Side-chain choices in a minibinder against a mycobacterial epoxide hydrolase domain

The surface this binder covered was a largely helical patch, with adjoining loops and strands, on a limonene-1,2-epoxide hydrolase domain-containing protein from Mycobacterium. All the structures and binding effects described here were computed, not measured.

Target sequence: MSKSVATKNDNEKIVVDFIHAAYGESMDIDAMTALMAEDFVWQLHVPLSPVVRGRDAARAELEKHNTLSTGMVEGSEIRTIVSDGDTVVVERVDVNSMNGVAVTFYVTAIFEVRDGAIAHWREYWDTAHVAQQLGIDPALMFAPLTN

Starting minibinder, 71 residues: MTVTVNVTLTKDGIPYKGVVIYSKDDNDPLSQADYFYILGAHSHEIAKLLKEMGVSTPIGVKPKIEFEIEN

Co-folded model of the target and the binder:
């Protein structure tokens, strides 16, 4: 992270801490899971990706990203953070590795926070833009996972 | 489970073919991370075929991509 992010409340701070754990020098899975509710729900792409349900399942998925080197390469830039009550919305620019291919994601993410823990994390981003960077047909994004 | 991605790039009627194969335990369904890995491998295969074709850009190249999943 090249810049600090000002937060207006505890919910925003929890979400910033979570993003920093994910996109620091390495992905800090222990720190991330410590901020998750037990019934945590994660969707990598709305509406196309499968939904990961439960903190244990989310941890397993994060460990798989580490093993497959499909996680962070150059970090995440938080551009906008706003909140209303328990809902936190973050605009980010992320650079992730996809089997050694660096891919930039322009992401709007929604987090729901409950009792000081993140209960829900869902992300919206342009699959055609990602497909273009990979040189693949955008119609094939997530096709193997949706059936 | 085995995922096979058959890649054909055609330029001037000439096909160049490649394949990506990803295998994992049959009890372990495809996850988000598996898919991201496969997409990257797919991207590498495209780049490899373009190099074999002697082109620096995909202009005039027609792709055909087929996914096959076997348990």

The binder's first helix supplied most of the starting interface. Its near end met the target's Glu61, Lys64 and His65, its middle lay against nonpolar target residues such as Met98 and Met141, and its far end reached the target's Val101 and Leu134. The binder's third strand covered the target's Leu140 and Pro144. Every mutation below was in the binder, and each variant was compared with its parent sequence, meaning the best design up to that point.

The first variant changed tyrosine 22 to phenylalanine and tyrosine 37 to phenylalanine. Predicted affinity worsened, and the parent sequence stayed. Tyr22, in the second strand, had only grazed the target's Leu68, while Tyr37, in the first helix, had rested against the target's Leu68 and Asn99. Both rings lost their hydroxyls, and with no reliable model of the complex, this variant could not show which loss mattered.

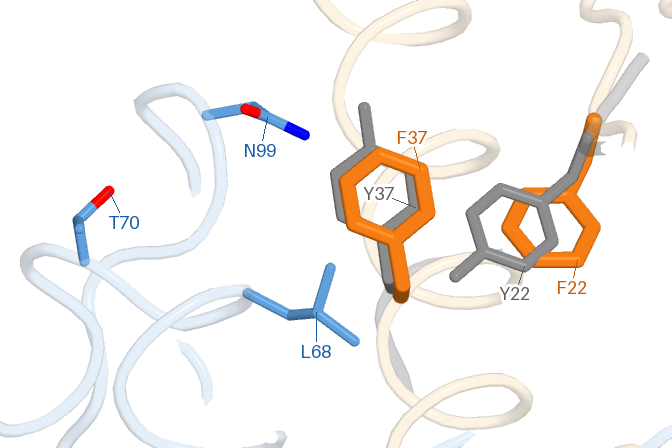
Tyrosines 22 and 37 to phenylalanine, with old side chains in gray, new ones in orange and the target's Leu68, Thr70 and Asn99 in blue. Throughout, dashed lines are the polar contacts of just the one model drawn; a bond that most other predictions lack is treated as absent in the text.

In silico, proline 63 to glutamine raised affinity greatly. The proline, in the third strand, had made no lasting contact with the target. Glutamine lay against the target's Asp137 and hydrogen-bonded to the backbone of Gly135 and Asp137. Its longer, polar side chain probably suited the exposed backbone of that loop, to which proline could donate nothing. Gln63 was carried forward.

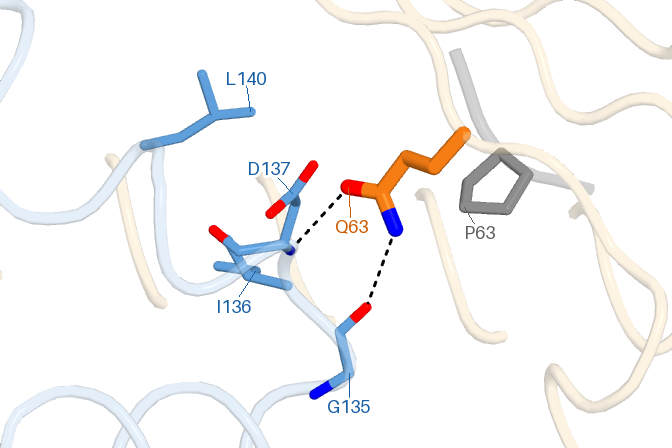
Proline 63 to glutamine, beside the target's Gly135, Ile136, Asp137 and Leu140.

With phenylalanine 36 to leucine and serine 43 to aspartate engineered in, the binder was predicted to be a far looser partner, and both were dropped. In the first helix, Phe36 had nestled among the target's Leu44, Thr70, Met98 and Phe105, and Ser43 had hydrogen-bonded to the backbone of the target's Leu134. The variant could not be placed reliably. Leucine may have underfilled the pocket, or aspartate may have been a poor match for a backbone carbonyl.

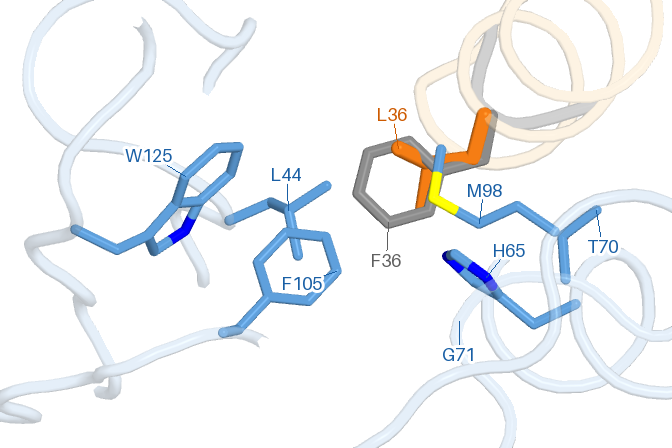
Phenylalanine 36 to leucine, among target residues including Leu44, Met98, Phe105 and Trp125.

Carrying histidine 44 to lysine, the modelled complex appeared more stable than that of the parent sequence. His44, further along the first helix, had touched the target's Val101 and hydrogen-bonded to the backbone of Asn99. Lysine preserved these contacts, leaned on Asn99 and also bonded to its side chain, plausibly because a long, flexible donor could reach further. Lys44 was kept.

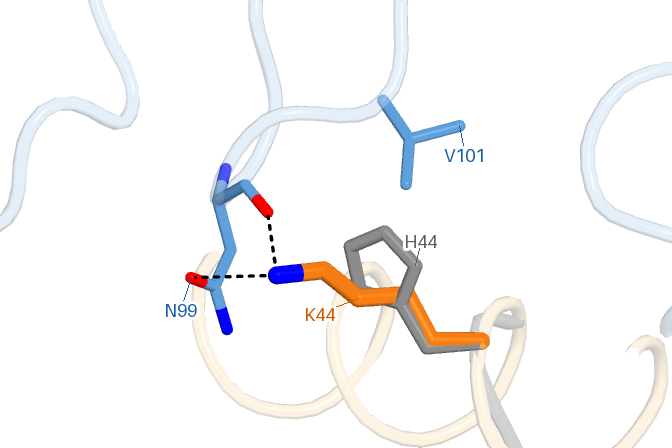
Histidine 44 to lysine, next to the target's Asn99 and Val101.

Alanine 33 to aspartate with leucine 39 to tryptophan was predicted to impair binding severely, and neither was retained. Both sat in the first helix, Ala33 against the target's Lys64 and His65, and Leu39 against its Met98, Leu134 and Met141. No trustworthy bound structure emerged. Either larger side chain could have crowded a close fit.

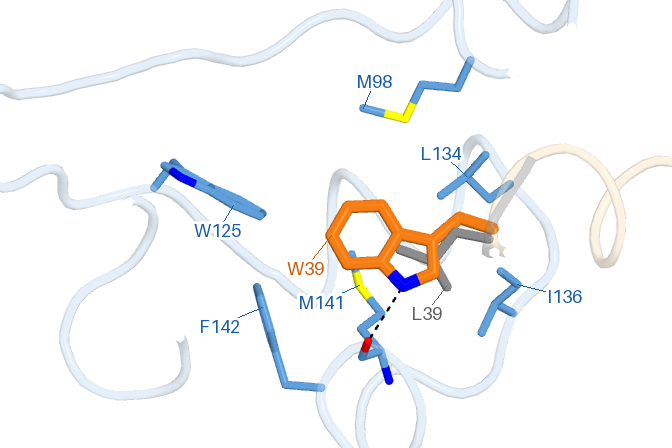
Leucine 39 to tryptophan, with target residues including Met98, Leu134 and Met141.

Next came proline 58 to glutamine. Predicted affinity was about the same, so the parent sequence stood. This loop position went from having no persistent contact to hydrogen-bonding with the backbone of the target's Gly135, while the binder's Lys44 stopped leaning on the target's Asn99. The changes may have cancelled, or the new bond may have been worth little more than one to water.

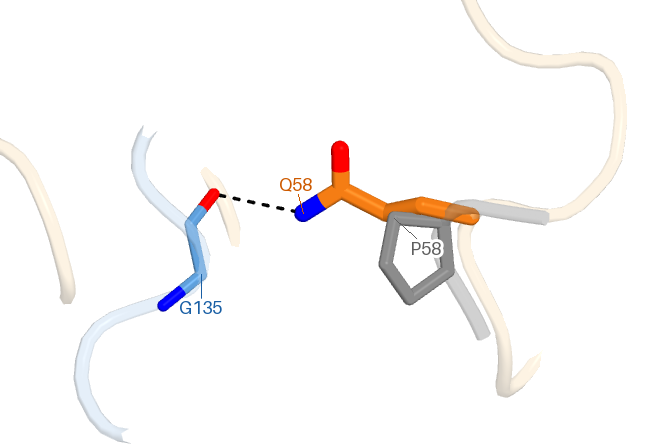
Proline 58 to glutamine, near the target's Gly135.

By computation, glutamine 32 to leucine lowered affinity, and it was set aside. At the start of the first helix, Gln32 had contacted the target's Trp42, Leu44 and Glu61 and hydrogen-bonded to His65. Leucine kept the backbone bond to Glu61 and exchanged Trp42 for the target's Pro50, but could not bond to His65. The binder's Ser31 also lost its bond to Glu61, suggesting that nonpolar contact did not repay the lost polar ones.

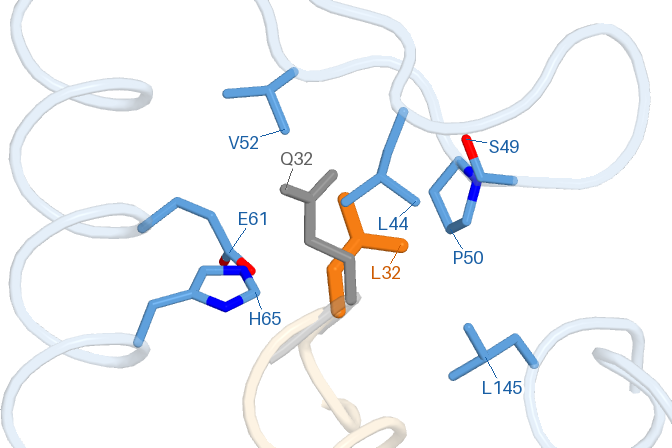
Glutamine 32 to leucine, with target residues including Leu44, Pro50, Glu61 and His65.

When histidine 42 to isoleucine and proline 58 to glutamine went in together, the binder became a tighter predicted partner, and both were carried forward. His42, in the first helix, had rested on the target's Ile136, which isoleucine only brushed. Gln58 again bonded to the target's Gly135 backbone, and the binder's Phe36 gained contact with the target's Phe142. Since Gln58 alone had been neutral, Ile42 or the pairing probably made the difference, though the isoleucine's own contacts did not explain how.

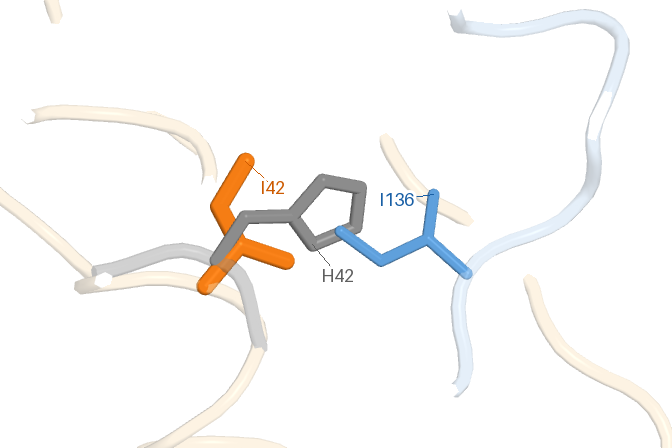
Histidine 42 to isoleucine, beside the target's Ile136.

With tyrosine 37 to phenylalanine alone, the computed complex looked far less stable, and the mutation was discarded. Tyr37 had lain against the target's Leu68 and Asn99, whereas the variant had no dependable placement. The hydrogen bond to Asn99 had come from the binder's backbone, which phenylalanine shares, so the contacts left the hydroxyl's apparent importance unexplained.

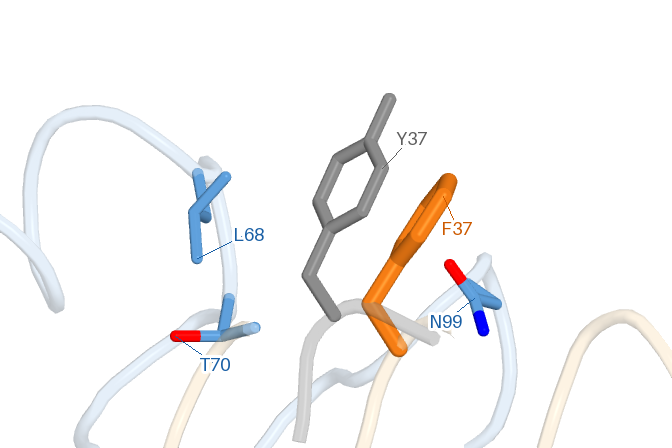
Tyrosine 37 to phenylalanine, with the target's Leu68, Thr70 and Asn99.

Tyrosine 22 to phenylalanine on its own was expected to impair binding greatly, and it was not kept. A glancing contact with the target's Leu68 disappeared, which seemed too little to account for the result. The hydroxyl may instead have helped hold the binder's own structure in shape.

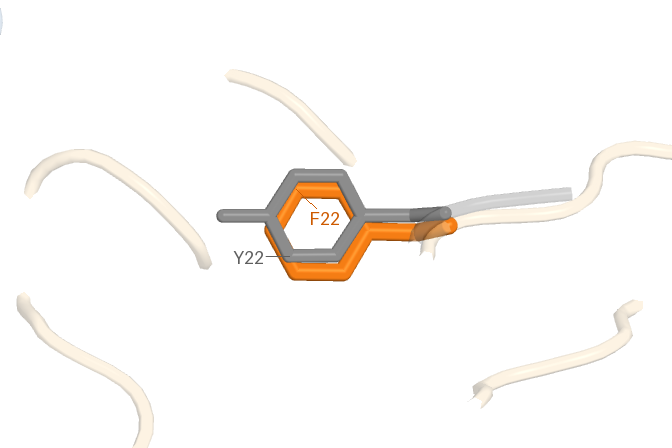
Tyrosine 22 to phenylalanine, with the old binder laid onto the new pose and no target residue near enough to draw.

Another variant paired aspartate 34 to leucine with phenylalanine 36 to leucine. Predicted affinity fell sharply, leaving the parent sequence in place. Asp34, in the first helix, had formed a salt bridge with the target's Lys64, and the target pocket around Phe36 now included Trp125 and Phe142. No convincing complex was obtained. Losing the charge, the aromatic ring or both could have been responsible.

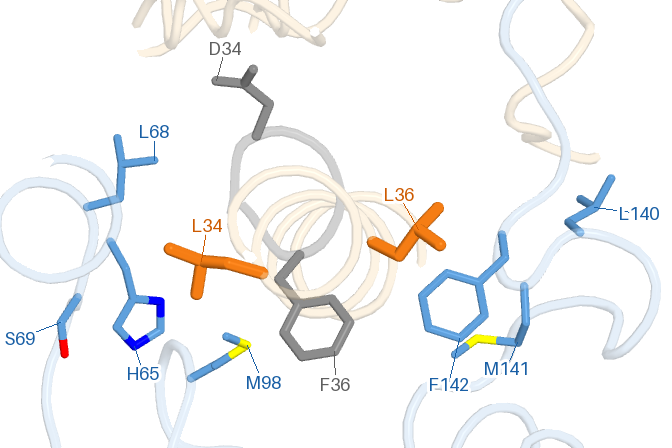
Aspartate 34 and phenylalanine 36 to leucine, with target residues including His65, Leu68, Met98 and Phe142.

In silico, alanine 33 to arginine with isoleucine 42 to phenylalanine lowered affinity by a wide margin, and neither was adopted. Ala33 had sat close enough to bond through its backbone to the target's Glu61, while Ile42 had hardly met the target's Ile136. Arginine may not have fitted so near the target helix, but the binding geometry was uncertain and the phenylalanine could have contributed.

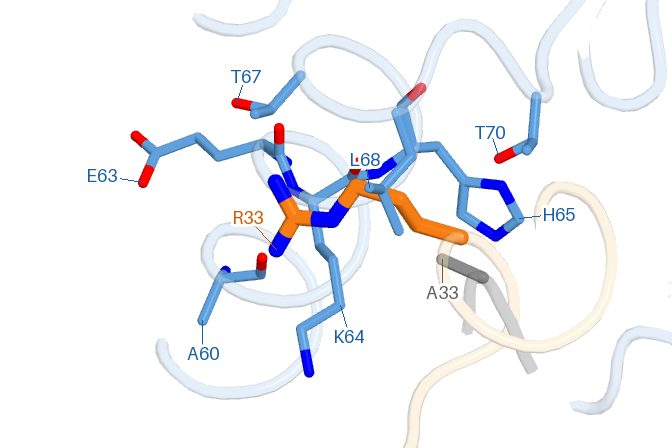
Alanine 33 to arginine, with the variant laid onto the earlier design's pose near the target's Lys64, His65 and Leu68.

Given tyrosine 22 to methionine and lysine 44 to tryptophan, the binder was modelled as a much looser partner, and the pair was dropped. No credible bound arrangement was found. Methionine removed the phenol ring near the target's Leu68, and tryptophan replaced the flexible amine that had bonded to the target's Asn99 with a rigid, bulky group. Either could have been costly.

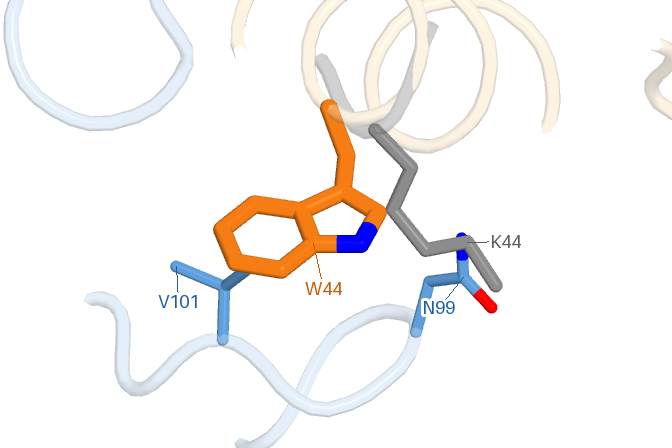
Lysine 44 to tryptophan, beside the target's Asn99 and Val101.

Carrying alanine 33 to glutamine and phenylalanine 36 to tryptophan, the predicted complex appeared much less stable, so the parent sequence remained. The new contacts could not be established. Both mutations added bulk at closely fitted sites, one against the target's Lys64 and His65 and the other by its Met98 and Trp125, so crowding was a reasonable guess.

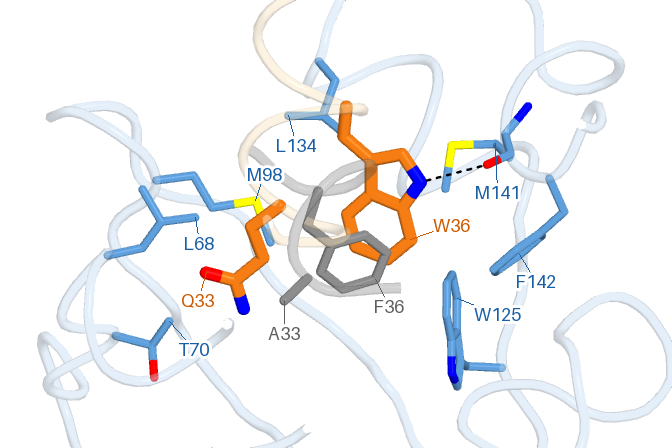
Alanine 33 to glutamine and phenylalanine 36 to tryptophan, with target residues including Leu68, Met98, Trp125 and Phe142.

Alanine 33 to arginine with serine 43 to threonine was predicted to weaken binding greatly, and both were left out. The variant could not be positioned with confidence. Arginine again put a long cation where alanine had met the target's Lys64. Threonine retained a hydroxyl that might bond to the target's Leu134 backbone, but its extra methyl could also have interfered.

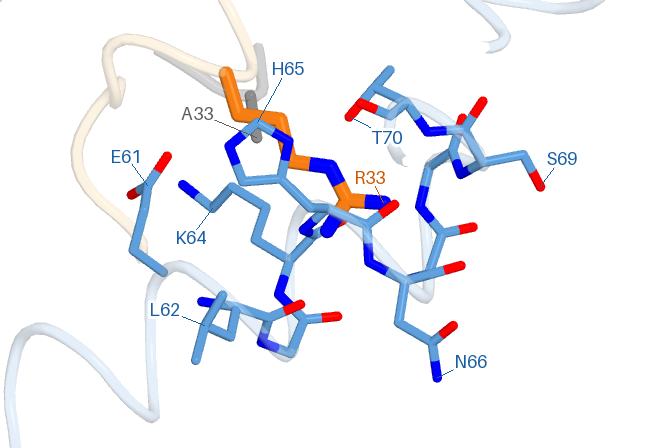
Alanine 33 to arginine, with the variant laid onto the earlier design's pose along the target's Glu61 through Thr70.

Then came glycine 40 to tyrosine. Computed affinity worsened greatly, and glycine stayed. Gly40, in the first helix, had just skimmed the target's Met98, Asn99 and Val101, and the tyrosine variant yielded no reliable complex. Sparse contact probably did not mean spare room here, since having no side chain may have let the helix approach closely.

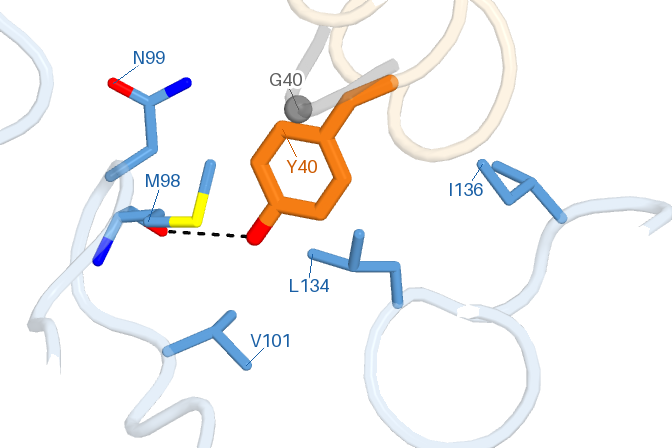
Glycine 40 to tyrosine, with target residues including Met98, Asn99 and Val101.

By computation, glutamine 32 to tyrosine with alanine 33 to lysine reduced affinity steeply, and neither was kept. The original residues had both made backbone bonds to the target's Glu61, with Gln32 also bonding to His65. The variant's placement was unresolved. Tyrosine may have been too bulky, or lysine may have been crowded and repelled by the target's Lys64.

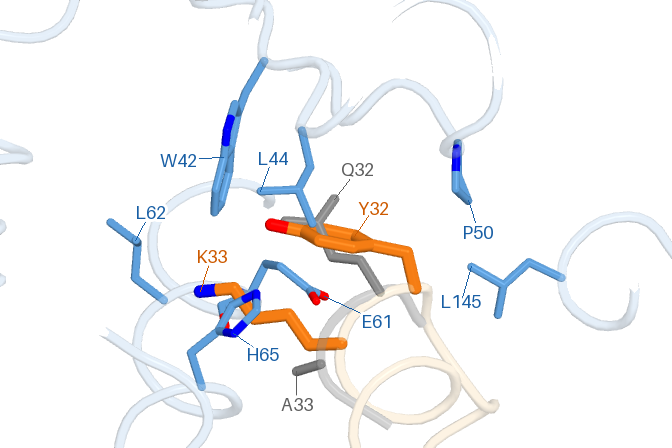
Glutamine 32 to tyrosine and alanine 33 to lysine, with the variant laid onto the earlier design's pose near the target's Trp42, Leu44, Glu61 and His65.

With tyrosine 35 to tryptophan and lysine 44 to arginine engineered in, the binder was predicted to be a tighter partner, and both were kept. Tyr35, in the first helix, had bonded to the target's Leu140 backbone and touched Met141, Phe142 and Leu145. Tryptophan bonded to the backbone of both Leu140 and Met141 and lay against the target's Pro144 and Leu145. Arginine preserved lysine's bonds to the target's Asn99 and added packing there. Elsewhere, the binder's Leu30, Phe36 and Phe67 gained contact with the target's Pro144, Met141 and Leu140 respectively, although Phe36 lost the target's Phe105. Either broad, flat hydrogen-bond donor could have supplied the benefit.

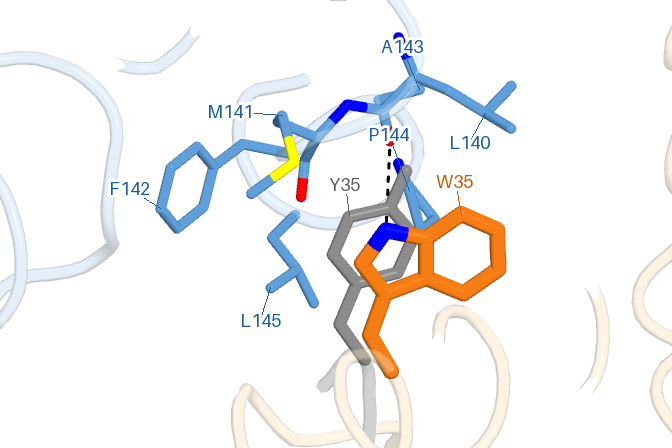
Tyrosine 35 to tryptophan, along the target's Leu140 through Leu145.

That variant was the best overall, with far better predicted binding than the start and a confidently modelled interface. It differed from the starting binder by Trp35, Ile42, Arg44, Gln58 and Gln63.

Final sequence: MTVTVNVTLTKDGIPYKGVVIYSKDDNDPLSQADWFYILGAISREIAKLLKEMGVSTQIGVKQKIEFEIEN

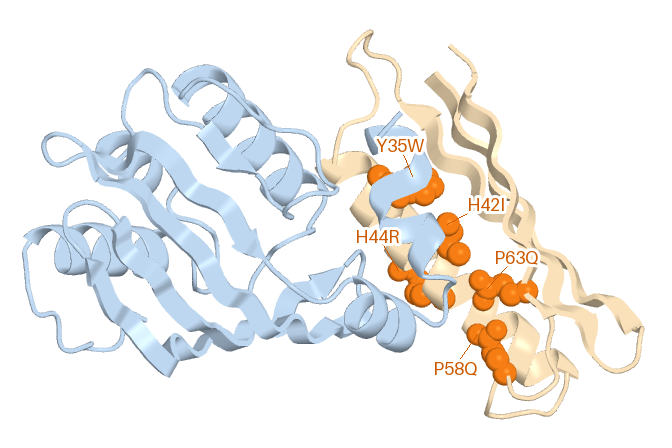
The whole final complex, with the target in pale blue, the binder in pale orange and side chains that differ from the start as orange spheres.

For this target, the predictions favored a closely fitted helix with a nonpolar center. The binder's Phe36 occupied the pocket around the target's Met98 and Trp125, flanked by the binder's Leu39, Tyr37 and an aromatic hydrogen-bond donor at position 35. On the third strand, Ile65 and Phe67 covered the nonpolar stretch around the target's Leu140.

Around that center, they favored polar side chains able to reach target hydrogen-bonding groups, especially exposed backbone. The clearest case was the binder's Gln63 against the target's Gly135 and Asp137. Lysine or arginine at binder position 44 suited the target's Asn99, glutamine did better than leucine at 32, and Ser43 held the target's Leu134 backbone. An added hydrogen bond was no guarantee, as Gln58 alone showed, though it fared better alongside Ile42.

The predictions argued most directly against removing the hydroxyl from the binder's Tyr22 or Tyr37 and against a large ring in place of Gly40. Every variant that enlarged Ala33 or replaced Phe36 also fared far worse. Those mutations always came with another, so keeping position 33 small and position 36 as phenylalanine remained an inference from a consistent pattern.